The target is an endonuclease from Clostridium.

Target sequence: MKIIIPGEPKGKARPRMSTKTGVAYTPKKTVEYENWVKECYLLTKDKKRLEGPIRADMKVFCLIPKSTSKKKREEMIKGNIRPTKKPDVDNIAKIILDSLNVIAYDDDKQIVNCCIEKWYGEEPRVELDLEEV

Starting binder sequence: MEAALYLINNDAEFREDFREGREFMQKVINTVDSEELGTKLIFEFGKIMFDYGEKLMKGESREKLRKEMEEALQELKEIAEAQ

Computed backbone of the complex, before any changes:
Amino acid sequence: MKIIIPGEPKGKARPRMSTKTGVAYTPKKTVEYENWVKECYLLTKDKKRLEGPIRADMKVFCLIPKSTSKKKREEMIKGNIRPTKKPDVDNIAKIILDSLNVIAYDDDKQIVNCCIEKWYGEEPRVELDLEEV
Amino acid sequence: MEAALYLINNDAEFREDFREGREFMQKVINTVDSEELGTKLIFEFGKIMFDYGEKLMKGESREKLRKEMEEALQELKEIAEAQ
């Protein structure tokens, strides 16, 4: 099952401390992105709920900055220049897989294999492939 | 993108419009055999909804924007049927 998640990839954010109250909180942007991932799952053709052990394969395409030279942009699209900036691949995997708990599978502990690659792309997105082992 | 994601979580009328648009597009995407066309339809749906959300946050009329969204989604259906 291939799930397409348009938009700039995000990672699971660490709790932040309010400078006014001193209370830890999770940024709203993380929650908003999680809900978007769920919507993309619901939009997926031939979507199915997975019951057994799961292999998850992710290709992450990061936004190429508008200020990037045409030559560098071409190298990024070809895959000769890879992103070495946040969000980190582990945080991306966490937010994507956590988002699908209950709807695509009962619990992300069912994920027994996870591969994730980070690229640049003209169309920022996550391509997620979920398959029962 | 951020305006639409905020509105889905904070505006009941936008959330309902988004849900109806997604259900409409689910039916369209399910009729398409080409993986390439299906992926394009997903991206175009996202762009339509992101644009709707941004304009709504800037104060444009919800009634006008909803109608524009519905027309744009109908155009995507026609593209899918023309294959």
């Amino acid at each position: 099952m291939k799930i397409i998640i348009p938009g700039e990839p995000k990672g699971k954010a660490r709790p932040r401390m309010s400078t006014k109250t001193g209370v830890a909180y999770t940024p709203k942007k993380t929650v908003e992105y999680e809900n978007w991932v769920k919507e993309c799952y619901l939009l997926t053709k031939d979507k199915k709920r997975l019951e057994g052990p799961i292999r998850a394969d992710m290709k992450v395409f990061c936004l190429i900055p508008k200020s990037t030279s045409k030559k560098k942009r071409e190298e990024m699209i070809k895959g000769n220049i890879r992103p070495t900036k946040k969000p980190d691949v582990d945080n991306i995997a966490k937010i994507i897989l956590d988002s699908l708990n209950v709807i695509a599978y009962d619990d992300d502990k069912q994920i027994v294999n996870c591969c994730i690659e980070k690229w640049y792309g003209e169309e920022p997105r996550v391509e997620l492939d979920l398959e029962e082992v | 993108m951020e305006a639409a994601l905020y509105l889905i979580n904070n505006d009941a009328e936008f959330r309902e419009d988004f849900r109806e648009g997604r259900e409409f597009m689910q039916k369209v995407i399910n009729t398409v055999d080409s993986e390439e066309l299906g992926t394009k339809l997903i991206f175009e749906f996202g762009k339509i909804m992101f644009d709707y959300g941004e304009k709504l946050m800037k104060g444009e009329s919800r009634e006008k924007l909803r109608k524009e969204m519905e027309e744009a989604l109908q155009e995507l259906k026609e593209i899918a049927e023309a294959q």

All structures and binding outcomes here are computed predictions, and none is measured in an experiment.

## Variant 1: Met1Glu

Would Met1Glu make the starting binder better? Probably not; predicted binding is worse. At the binder's N-terminus, Met1 rests against target Gly7. Glutamate keeps that contact and adds a hydrogen bond to the backbone of target Glu8, but binder Leu5 loses touch with target Glu32. The new bond may not repay the cost of replacing a nonpolar side chain with a charged one. The starting design remains the running best.

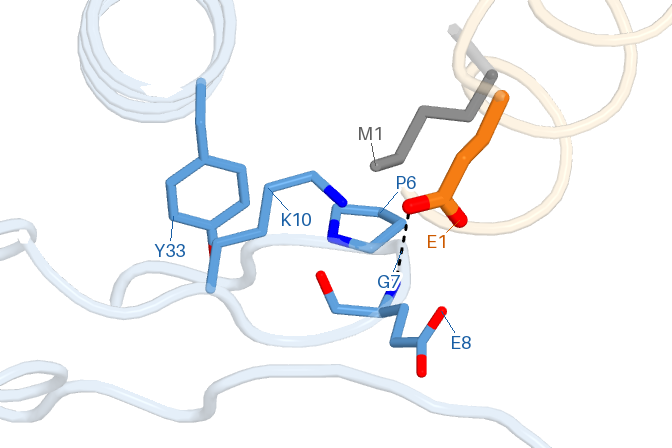
Met1Glu beside target Gly7, Glu8 and Lys10, with the old side chain in gray, the new one in orange and target residues in blue. Dashes in these pictures mark polar contacts in a single prediction; the description keeps to bonds found in a majority of the models.

## Variant 2: Phe18Leu

Does Phe18Leu damage the interface? No, it is predicted to benefit binding greatly. In the binder's second helix, Phe18 lies against target Trp36 and Glu39, while leucine keeps only Glu39. Elsewhere, binder Met1 gains target Glu8 and Lys10 and binder Phe50 gains target Pro6, although contacts with target Lys45 and Glu123 are lost. The smaller side chain may let the binder seat more comfortably. Phe18Leu is carried forward.

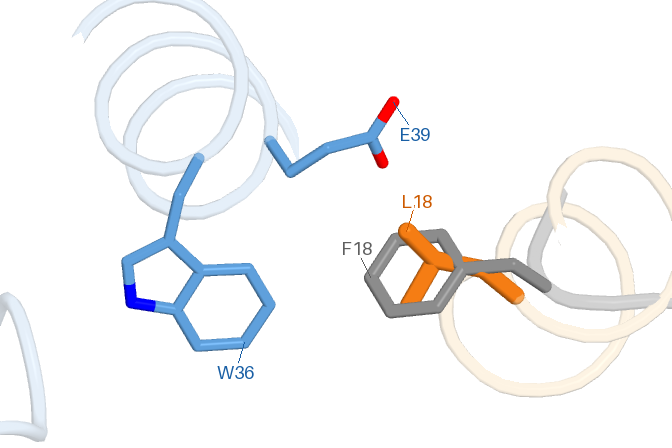
Phe18Leu with target Trp36 and Glu39.

## Variant 3: Arg22His

Relative to the running best, would Arg22His be expected to raise or lower binding? Lower it, most likely, and by a lot. Arg22, in the binder's second helix, forms a salt bridge with target Glu39 and lies along target Leu42 and Leu43. Histidine keeps the leucine contacts and hydrogen bonds to the target backbone, but it is shorter and mostly uncharged. The lost salt bridge is a plausible cause of the drop.

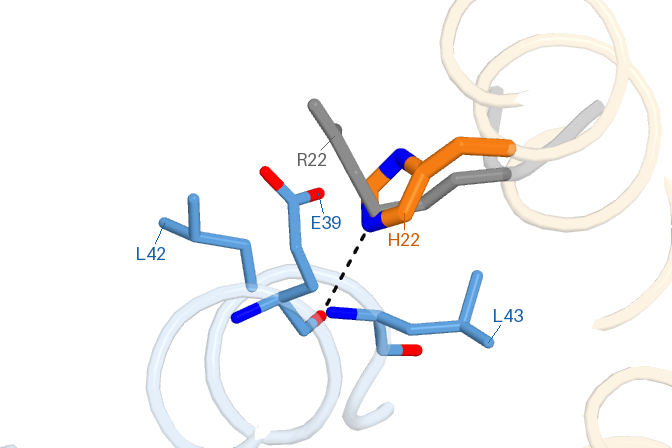
Arg22His with target Glu39, Leu42 and Leu43.

## Variant 4: Gln26Glu

Suppose Gln26Glu is swapped in. Is that an upgrade? No, the prediction is more of a wash. Gln26, in the binder's second helix, hydrogen bonds to the backbone of target Leu42 and touches target Leu43. Glutamate gives these up for a salt bridge with target Lys47, apparently an even trade. Gln26 stays.

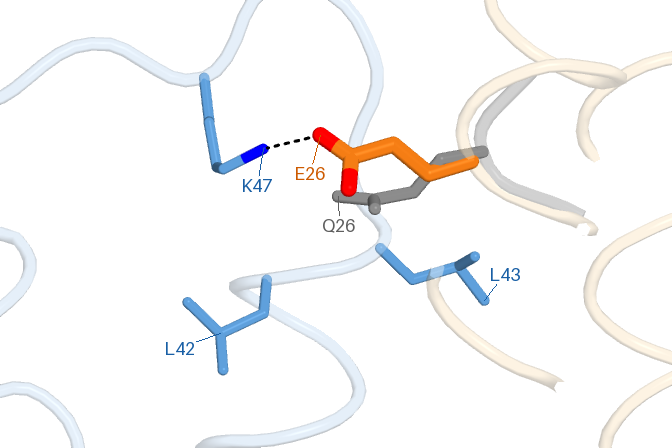
Gln26Glu with target Leu42, Leu43 and Lys47.

## Variant 5: Met1Gln and Leu5Asp

Are Met1Gln and Leu5Asp worth making together? Probably not; binding is predicted to fall. Leu5, in the binder's first helix, sits against target Tyr33 and Trp36. Aspartate leaves those rings and pairs with target Lys10, while binder Glu2 loses its salt bridges to target Lys10 and Lys29. Binder Gln1 gains a backbone hydrogen bond but also lets go of target Tyr33. Lost nonpolar packing may be responsible, though neither substitution can be singled out.

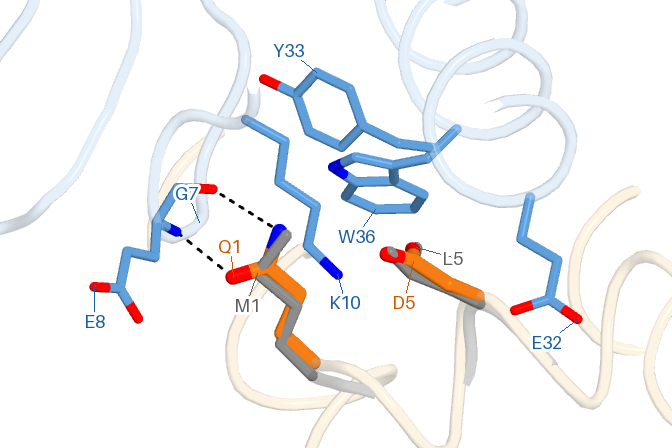
Met1Gln and Leu5Asp with target Glu8, Lys10, Tyr33 and Trp36.

## Variant 6: Leu5Ile

Can Leu5Ile be regarded as beneficial for engaging the target? No, it is predicted to be strongly detrimental. Isoleucine keeps leucine's contacts with target Tyr33 and Trp36 and adds target Glu32, while binder Glu2 loses its salt bridge to target Lys29. Branching next to the backbone generally suits a helix less well, but the contacts do not explain so large a loss.

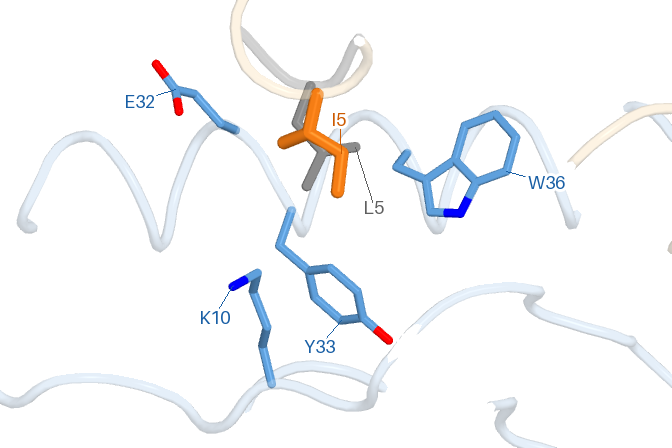
Leu5Ile with target Glu32, Tyr33 and Trp36.

## Variant 7: Ile8Val

Would Ile8Val improve the binder? Probably not; it looks far worse in the prediction. Ile8, in the binder's first helix, only grazes target Asn35 and Trp36, and the shorter valine makes no lasting contact. Farther away, binder Phe43 loses target Ile4 and gains target Glu123. Position 8 may need more reach, although the local change is small for such an outcome.

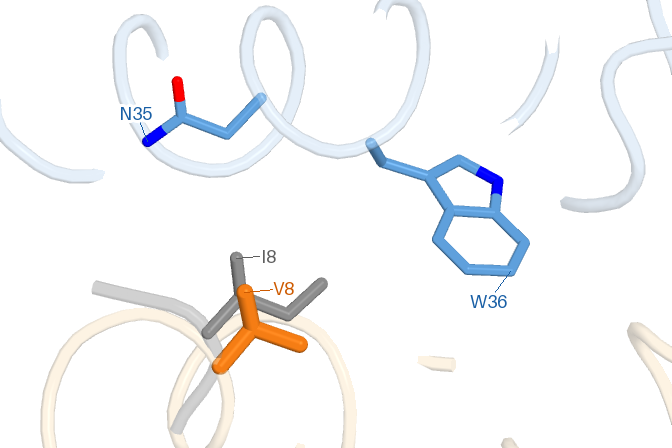
Ile8Val with target Asn35 and Trp36.

## Variant 8: Asn30Gln and Glu35Gln

Do Asn30Gln and Glu35Gln harm the interface? No, binding is expected to hold about level. In the binder's second helix, Asn30 brushes target Lys45 and Asp46, and the longer glutamine settles against that lysine. In the third helix, Glu35Gln removes a salt bridge with target Lys2. The effects may cancel, or both may be small. Neither substitution is kept.

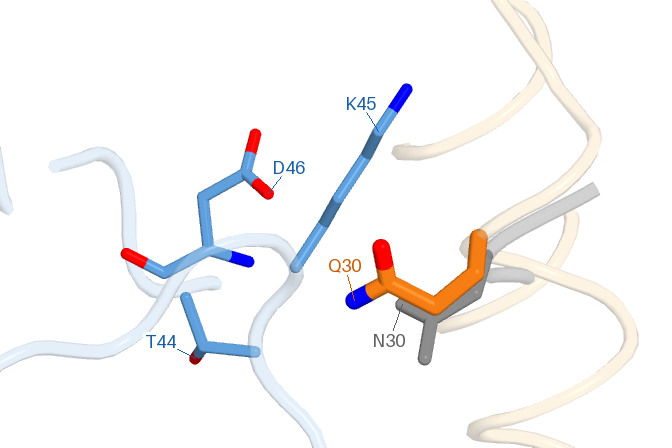
Asn30Gln with target Thr44, Lys45 and Asp46.

## Variant 9: Gln26Asp

Should Gln26Asp raise or lower binding relative to the running best? Lower it, according to the prediction. Aspartate loses glutamine's hydrogen bond to target Leu42 and its packing against target Leu43. Unlike glutamate, it forms no salt bridge with target Lys47 in return. Since the two acids share a charge, the shorter reach is the likely problem.

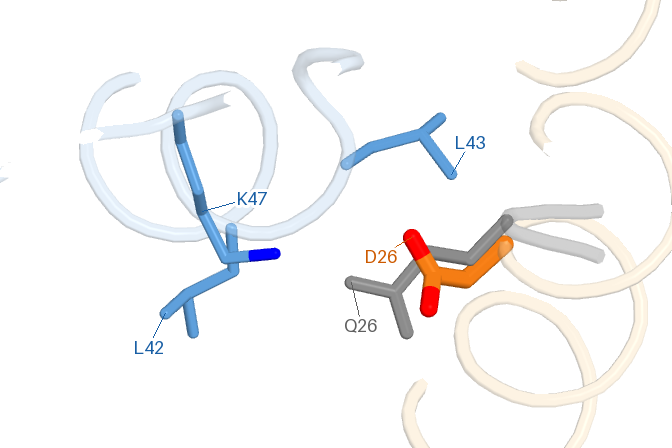
Gln26Asp with target Leu42, Leu43 and Lys47.

## Variant 10: Leu5Lys

Suppose the binder takes Leu5Lys. Is that an upgrade? No, it is a large predicted downgrade. Lysine still lies against target Tyr33 and Trp36, but binder Met1 loses target Lys10 and Tyr33, and binder Gln26 loses target Leu43. A positive charge may be poorly accommodated on this aromatic patch, close to target Lys10.

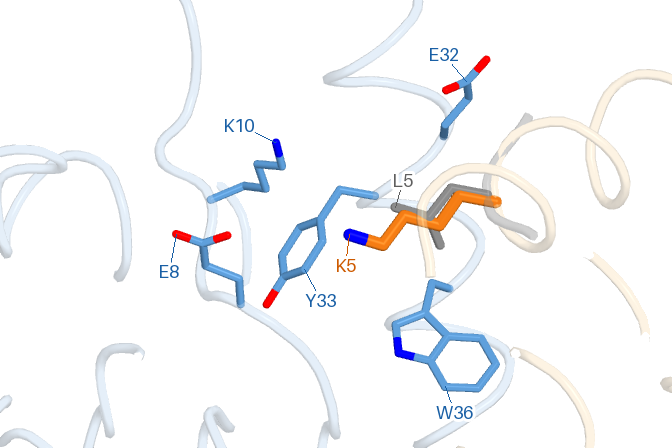
Leu5Lys with target Lys10, Tyr33 and Trp36.

## Variant 11: Ile8Leu and Glu23Arg

Is it worth combining Ile8Leu with Glu23Arg? Probably, yes; a gain in binding is predicted. Binder Leu8 rests against target Asn35 and Trp36, which isoleucine hardly reaches. Nearby, binder Leu18 gains target Trp36, and binder Arg19 forms a salt bridge with target Glu39. Position 23, in the binder's second helix, has no stable target contact before or after. The contacts point toward the leucine, but the charge reversal could act at a distance, so the credit belongs to the pair. Both are carried forward.

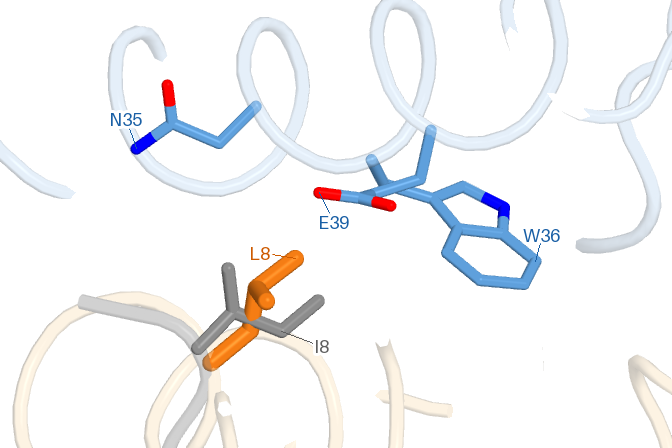
Ile8Leu with target Asn35, Trp36 and Glu39.

## Variant 12: Phe43Leu

Can Phe43Leu be counted as helpful for engaging the target? Yes, it is modelled as beneficial. In the binder's third helix, Phe43 covers target Ile4, Pro6 and Arg125. Leucine keeps all of these and adds target Glu123, even though binder Glu44 ends up near that like charge. A smaller, more flexible nonpolar side chain seems to fit this surface better than a flat ring. Phe43Leu joins the running best.

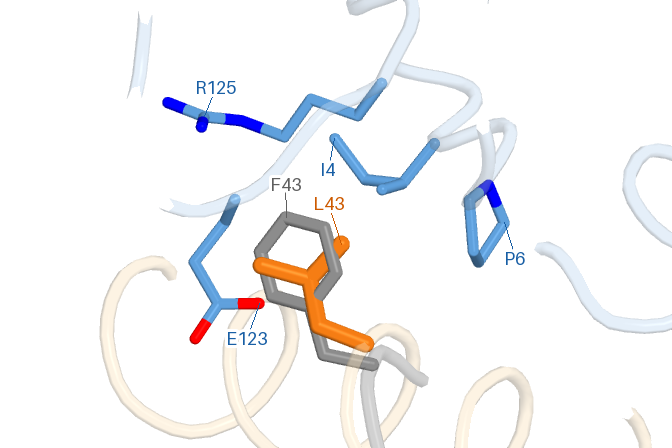
Phe43Leu with target Ile4, Pro6, Glu123 and Arg125.

## Variant 13: Arg22His and Asp33Leu

Would Arg22His with Asp33Leu make the binder better? Probably not; computed binding is worse. Histidine again keeps target Leu42 and Leu43 but forfeits the salt bridge to target Glu39. In a binder loop, Asp33 only skims target Lys45, and leucine finds no steady partner. The result agrees with that of Arg22His alone, which suggests that the missing arginine is the main cost.

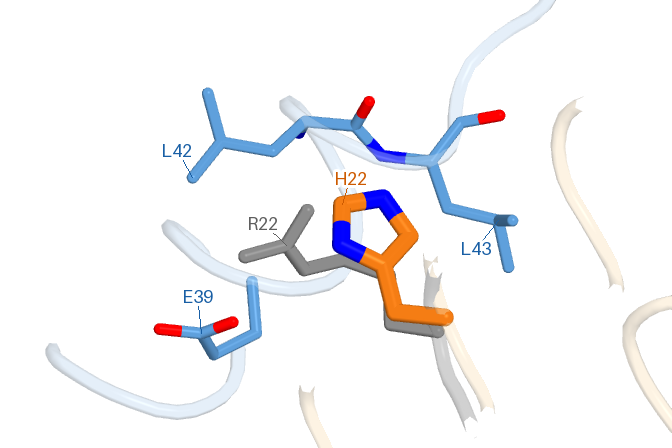
Arg22His beside target Glu39, Leu42 and Leu43.

## Variant 14: Phe50Asp

Does Phe50Asp damage the interface? No, predicted binding holds about steady. Phe50, in the binder's third helix, touches target Pro6, Gly7 and Trp36, and aspartate loses all of them. Meanwhile, binder Met1 shifts onto target Trp36, and binder Asn9 hydrogen bonds to the backbone of target Glu32. These adjustments may compensate, or the ring may contribute less than its contacts suggest. Phe50 stays.

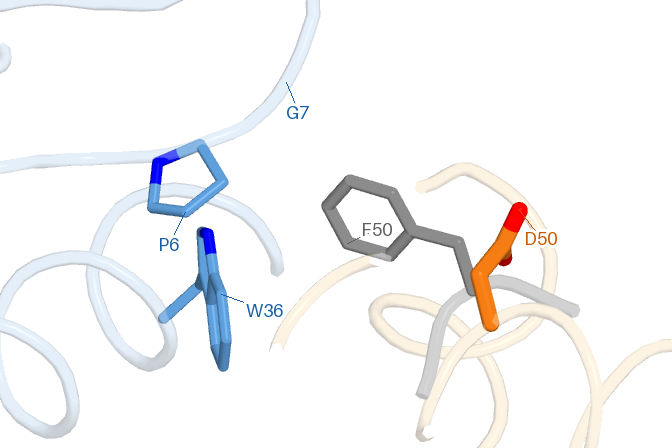
Phe50Asp with target Pro6, Gly7 and Trp36.

## Variant 15: Glu2Asp and Leu5Ile

Would Glu2Asp with Leu5Ile be expected to raise or lower binding? Neither; it likely matches the running best. In the binder's first helix, Asp2 keeps the salt bridge to target Lys10, loses the one to target Lys29 and escapes the like charge of target Glu32. Isoleucine retains leucine's contacts, and binder Asn10 gains hydrogen bonds to target Lys28 and Glu32. The earlier penalty for Leu5Ile is not apparent, perhaps because of Asp2 or the substitutions adopted since. The pair is not kept.

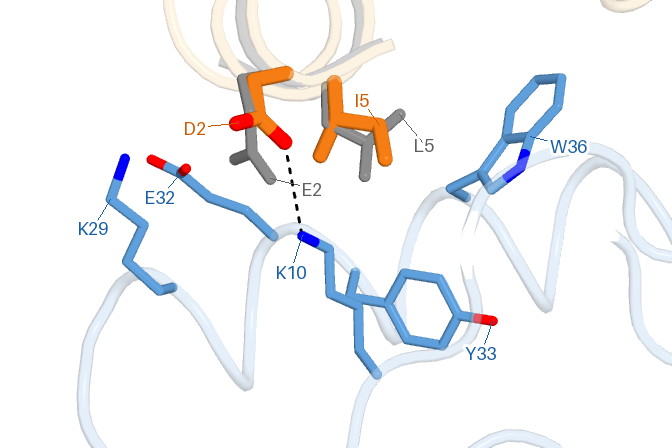
Glu2Asp and Leu5Ile with target Lys10, Lys29, Glu32, Tyr33 and Trp36.

## Variant 16: Leu18Asn and Arg22Trp

Suppose Leu18Asn and Arg22Trp go in together. Is that an upgrade? No, a steep downgrade is predicted. Binder Leu18 sits against target Trp36 and Glu39, which the polar asparagine scarcely meets. Binder Trp22 reaches target Trp36, Cys40 and Leu43 but abandons target Leu42 and the salt bridge to target Glu39. Both substitutions draw the second helix's contacts away from that glutamate, and either could account for the loss.

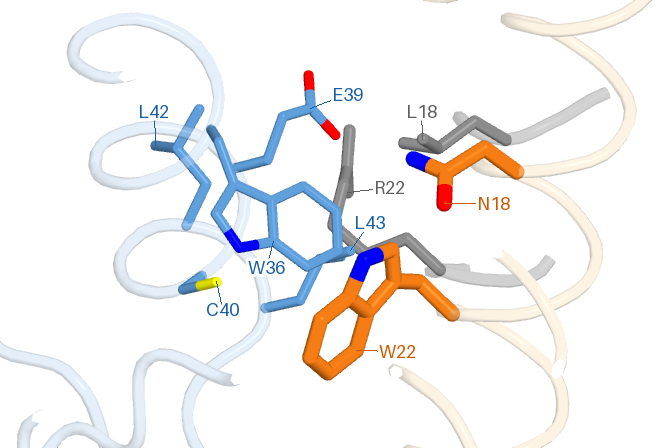
Leu18Asn and Arg22Trp with target Trp36, Glu39, Cys40, Leu42 and Leu43.

## Variant 17: Leu5Phe

Is Leu5Phe worth making? Not for binding; no real change is expected. Phenylalanine keeps leucine's contacts with target Glu32, Tyr33 and Trp36 and adds target Lys10, while binder Met1 loses target Lys10 and Tyr33. The ring seems to take over surface that the methionine already covers. Leu5 stays.

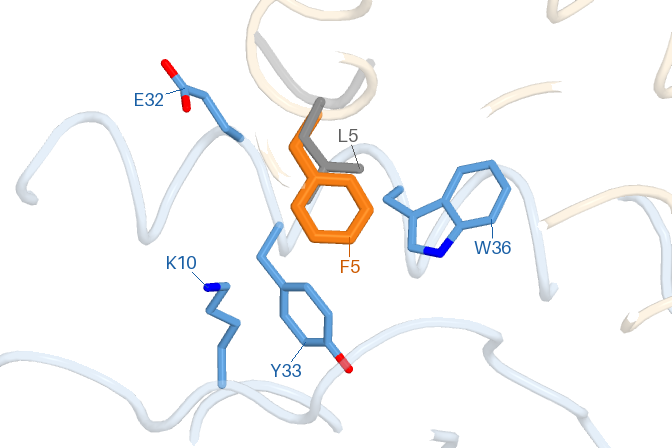
Leu5Phe with target Lys10, Glu32, Tyr33 and Trp36.

## Variant 18: Ile42Asn and Phe45Ala

Can Ile42Asn with Phe45Ala be regarded as beneficial? No, the pair is predicted to be highly detrimental. In the binder's third helix, Ile42 spans target Ile4, Pro6 and Leu43, while binder Phe45 meets target Trp36 and Leu43. Asparagine retains only target Ile4, and alanine has no lasting contact. Uncovering this hydrophobic surface probably explains the loss, though each substitution's share is unknown.

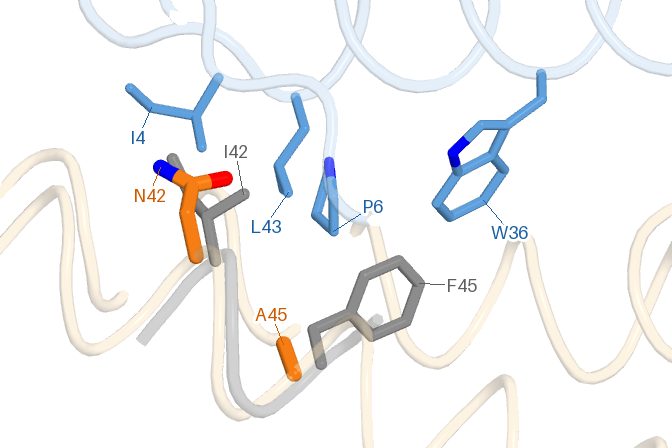
Ile42Asn and Phe45Ala with target Ile4, Pro6, Trp36 and Leu43.

## Variant 19: Glu2Val and Gln26Arg

Would Glu2Val with Gln26Arg improve the binder? Probably not; predicted binding looks unchanged. Valine gives up the salt bridges from binder Glu2 to target Lys10 and Lys29, but also removes a negative charge near target Glu32. Binder Arg26 keeps the hydrogen bond to target Leu42 and stretches along target Leu43 and Lys47, despite the lysine's like charge. Gains and losses may balance, and neither substitution is kept.

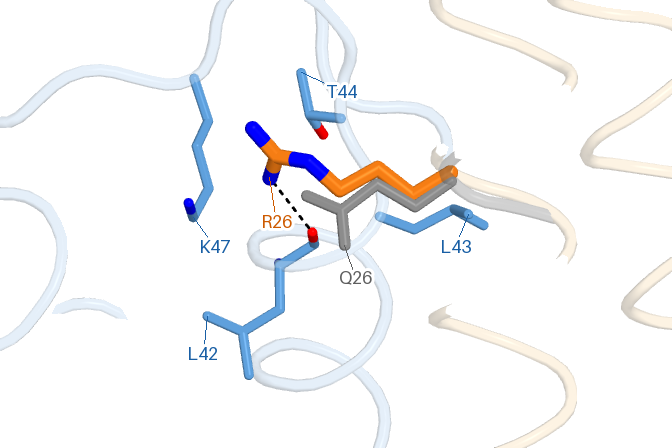
Gln26Arg with target Leu42, Leu43 and Lys47.

## What this target wants from a binder

The best design overall carries Ile8Leu, Phe18Leu, Glu23Arg and Phe43Leu. It is predicted to bind far better than the starting design, and its interface is modelled with confidence.

Its sequence: MEAALYLLNNDAEFREDLREGRRFMQKVINTVDSEELGTKLILEFGKIMFDYGEKLMKGESREKLRKEMEEALQELKEIAEAQ

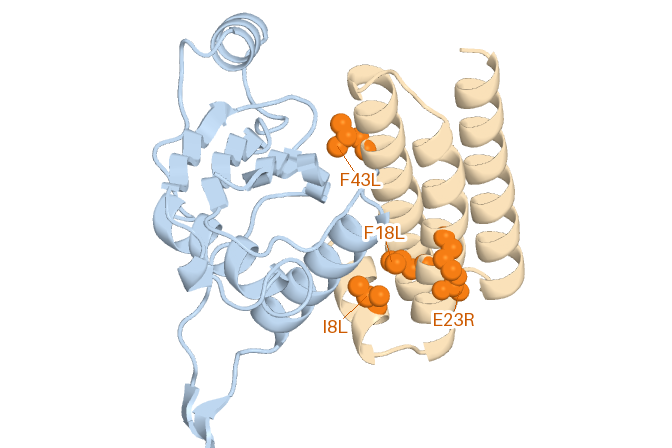
The whole final complex, with the target in pale blue, the binder in pale orange and side chains that differ from the start as orange spheres.

The predictions favor well-fitted nonpolar side chains around target Tyr33 and Trp36, supplied by leucines at binder positions 5, 8 and 18. They also favor covering target Ile4, Pro6 and Leu43 with the binder's Ile42, Leu43 and Phe45. Shape appears to matter as well as hydrophobicity: leucine outperforms phenylalanine at binder positions 18 and 43, whereas position 5 accepts either.

Among the polar contacts, the predictions favor binder Arg22, which pairs with target Glu39 while lying along the nearby leucines, and a long polar side chain at binder position 26. Binder positions 2, 30, 35 and 50 look more forgiving, although only position 50 is changed on its own.

On the binder, the predictions argue against a charge at position 5, glutamate at 1, valine at 8, aspartate at 26, replacing Arg22, and removing the nonpolar bulk at 42 and 45 together. Isoleucine at position 5 is a risk whose effect seems to depend on the surrounding sequence.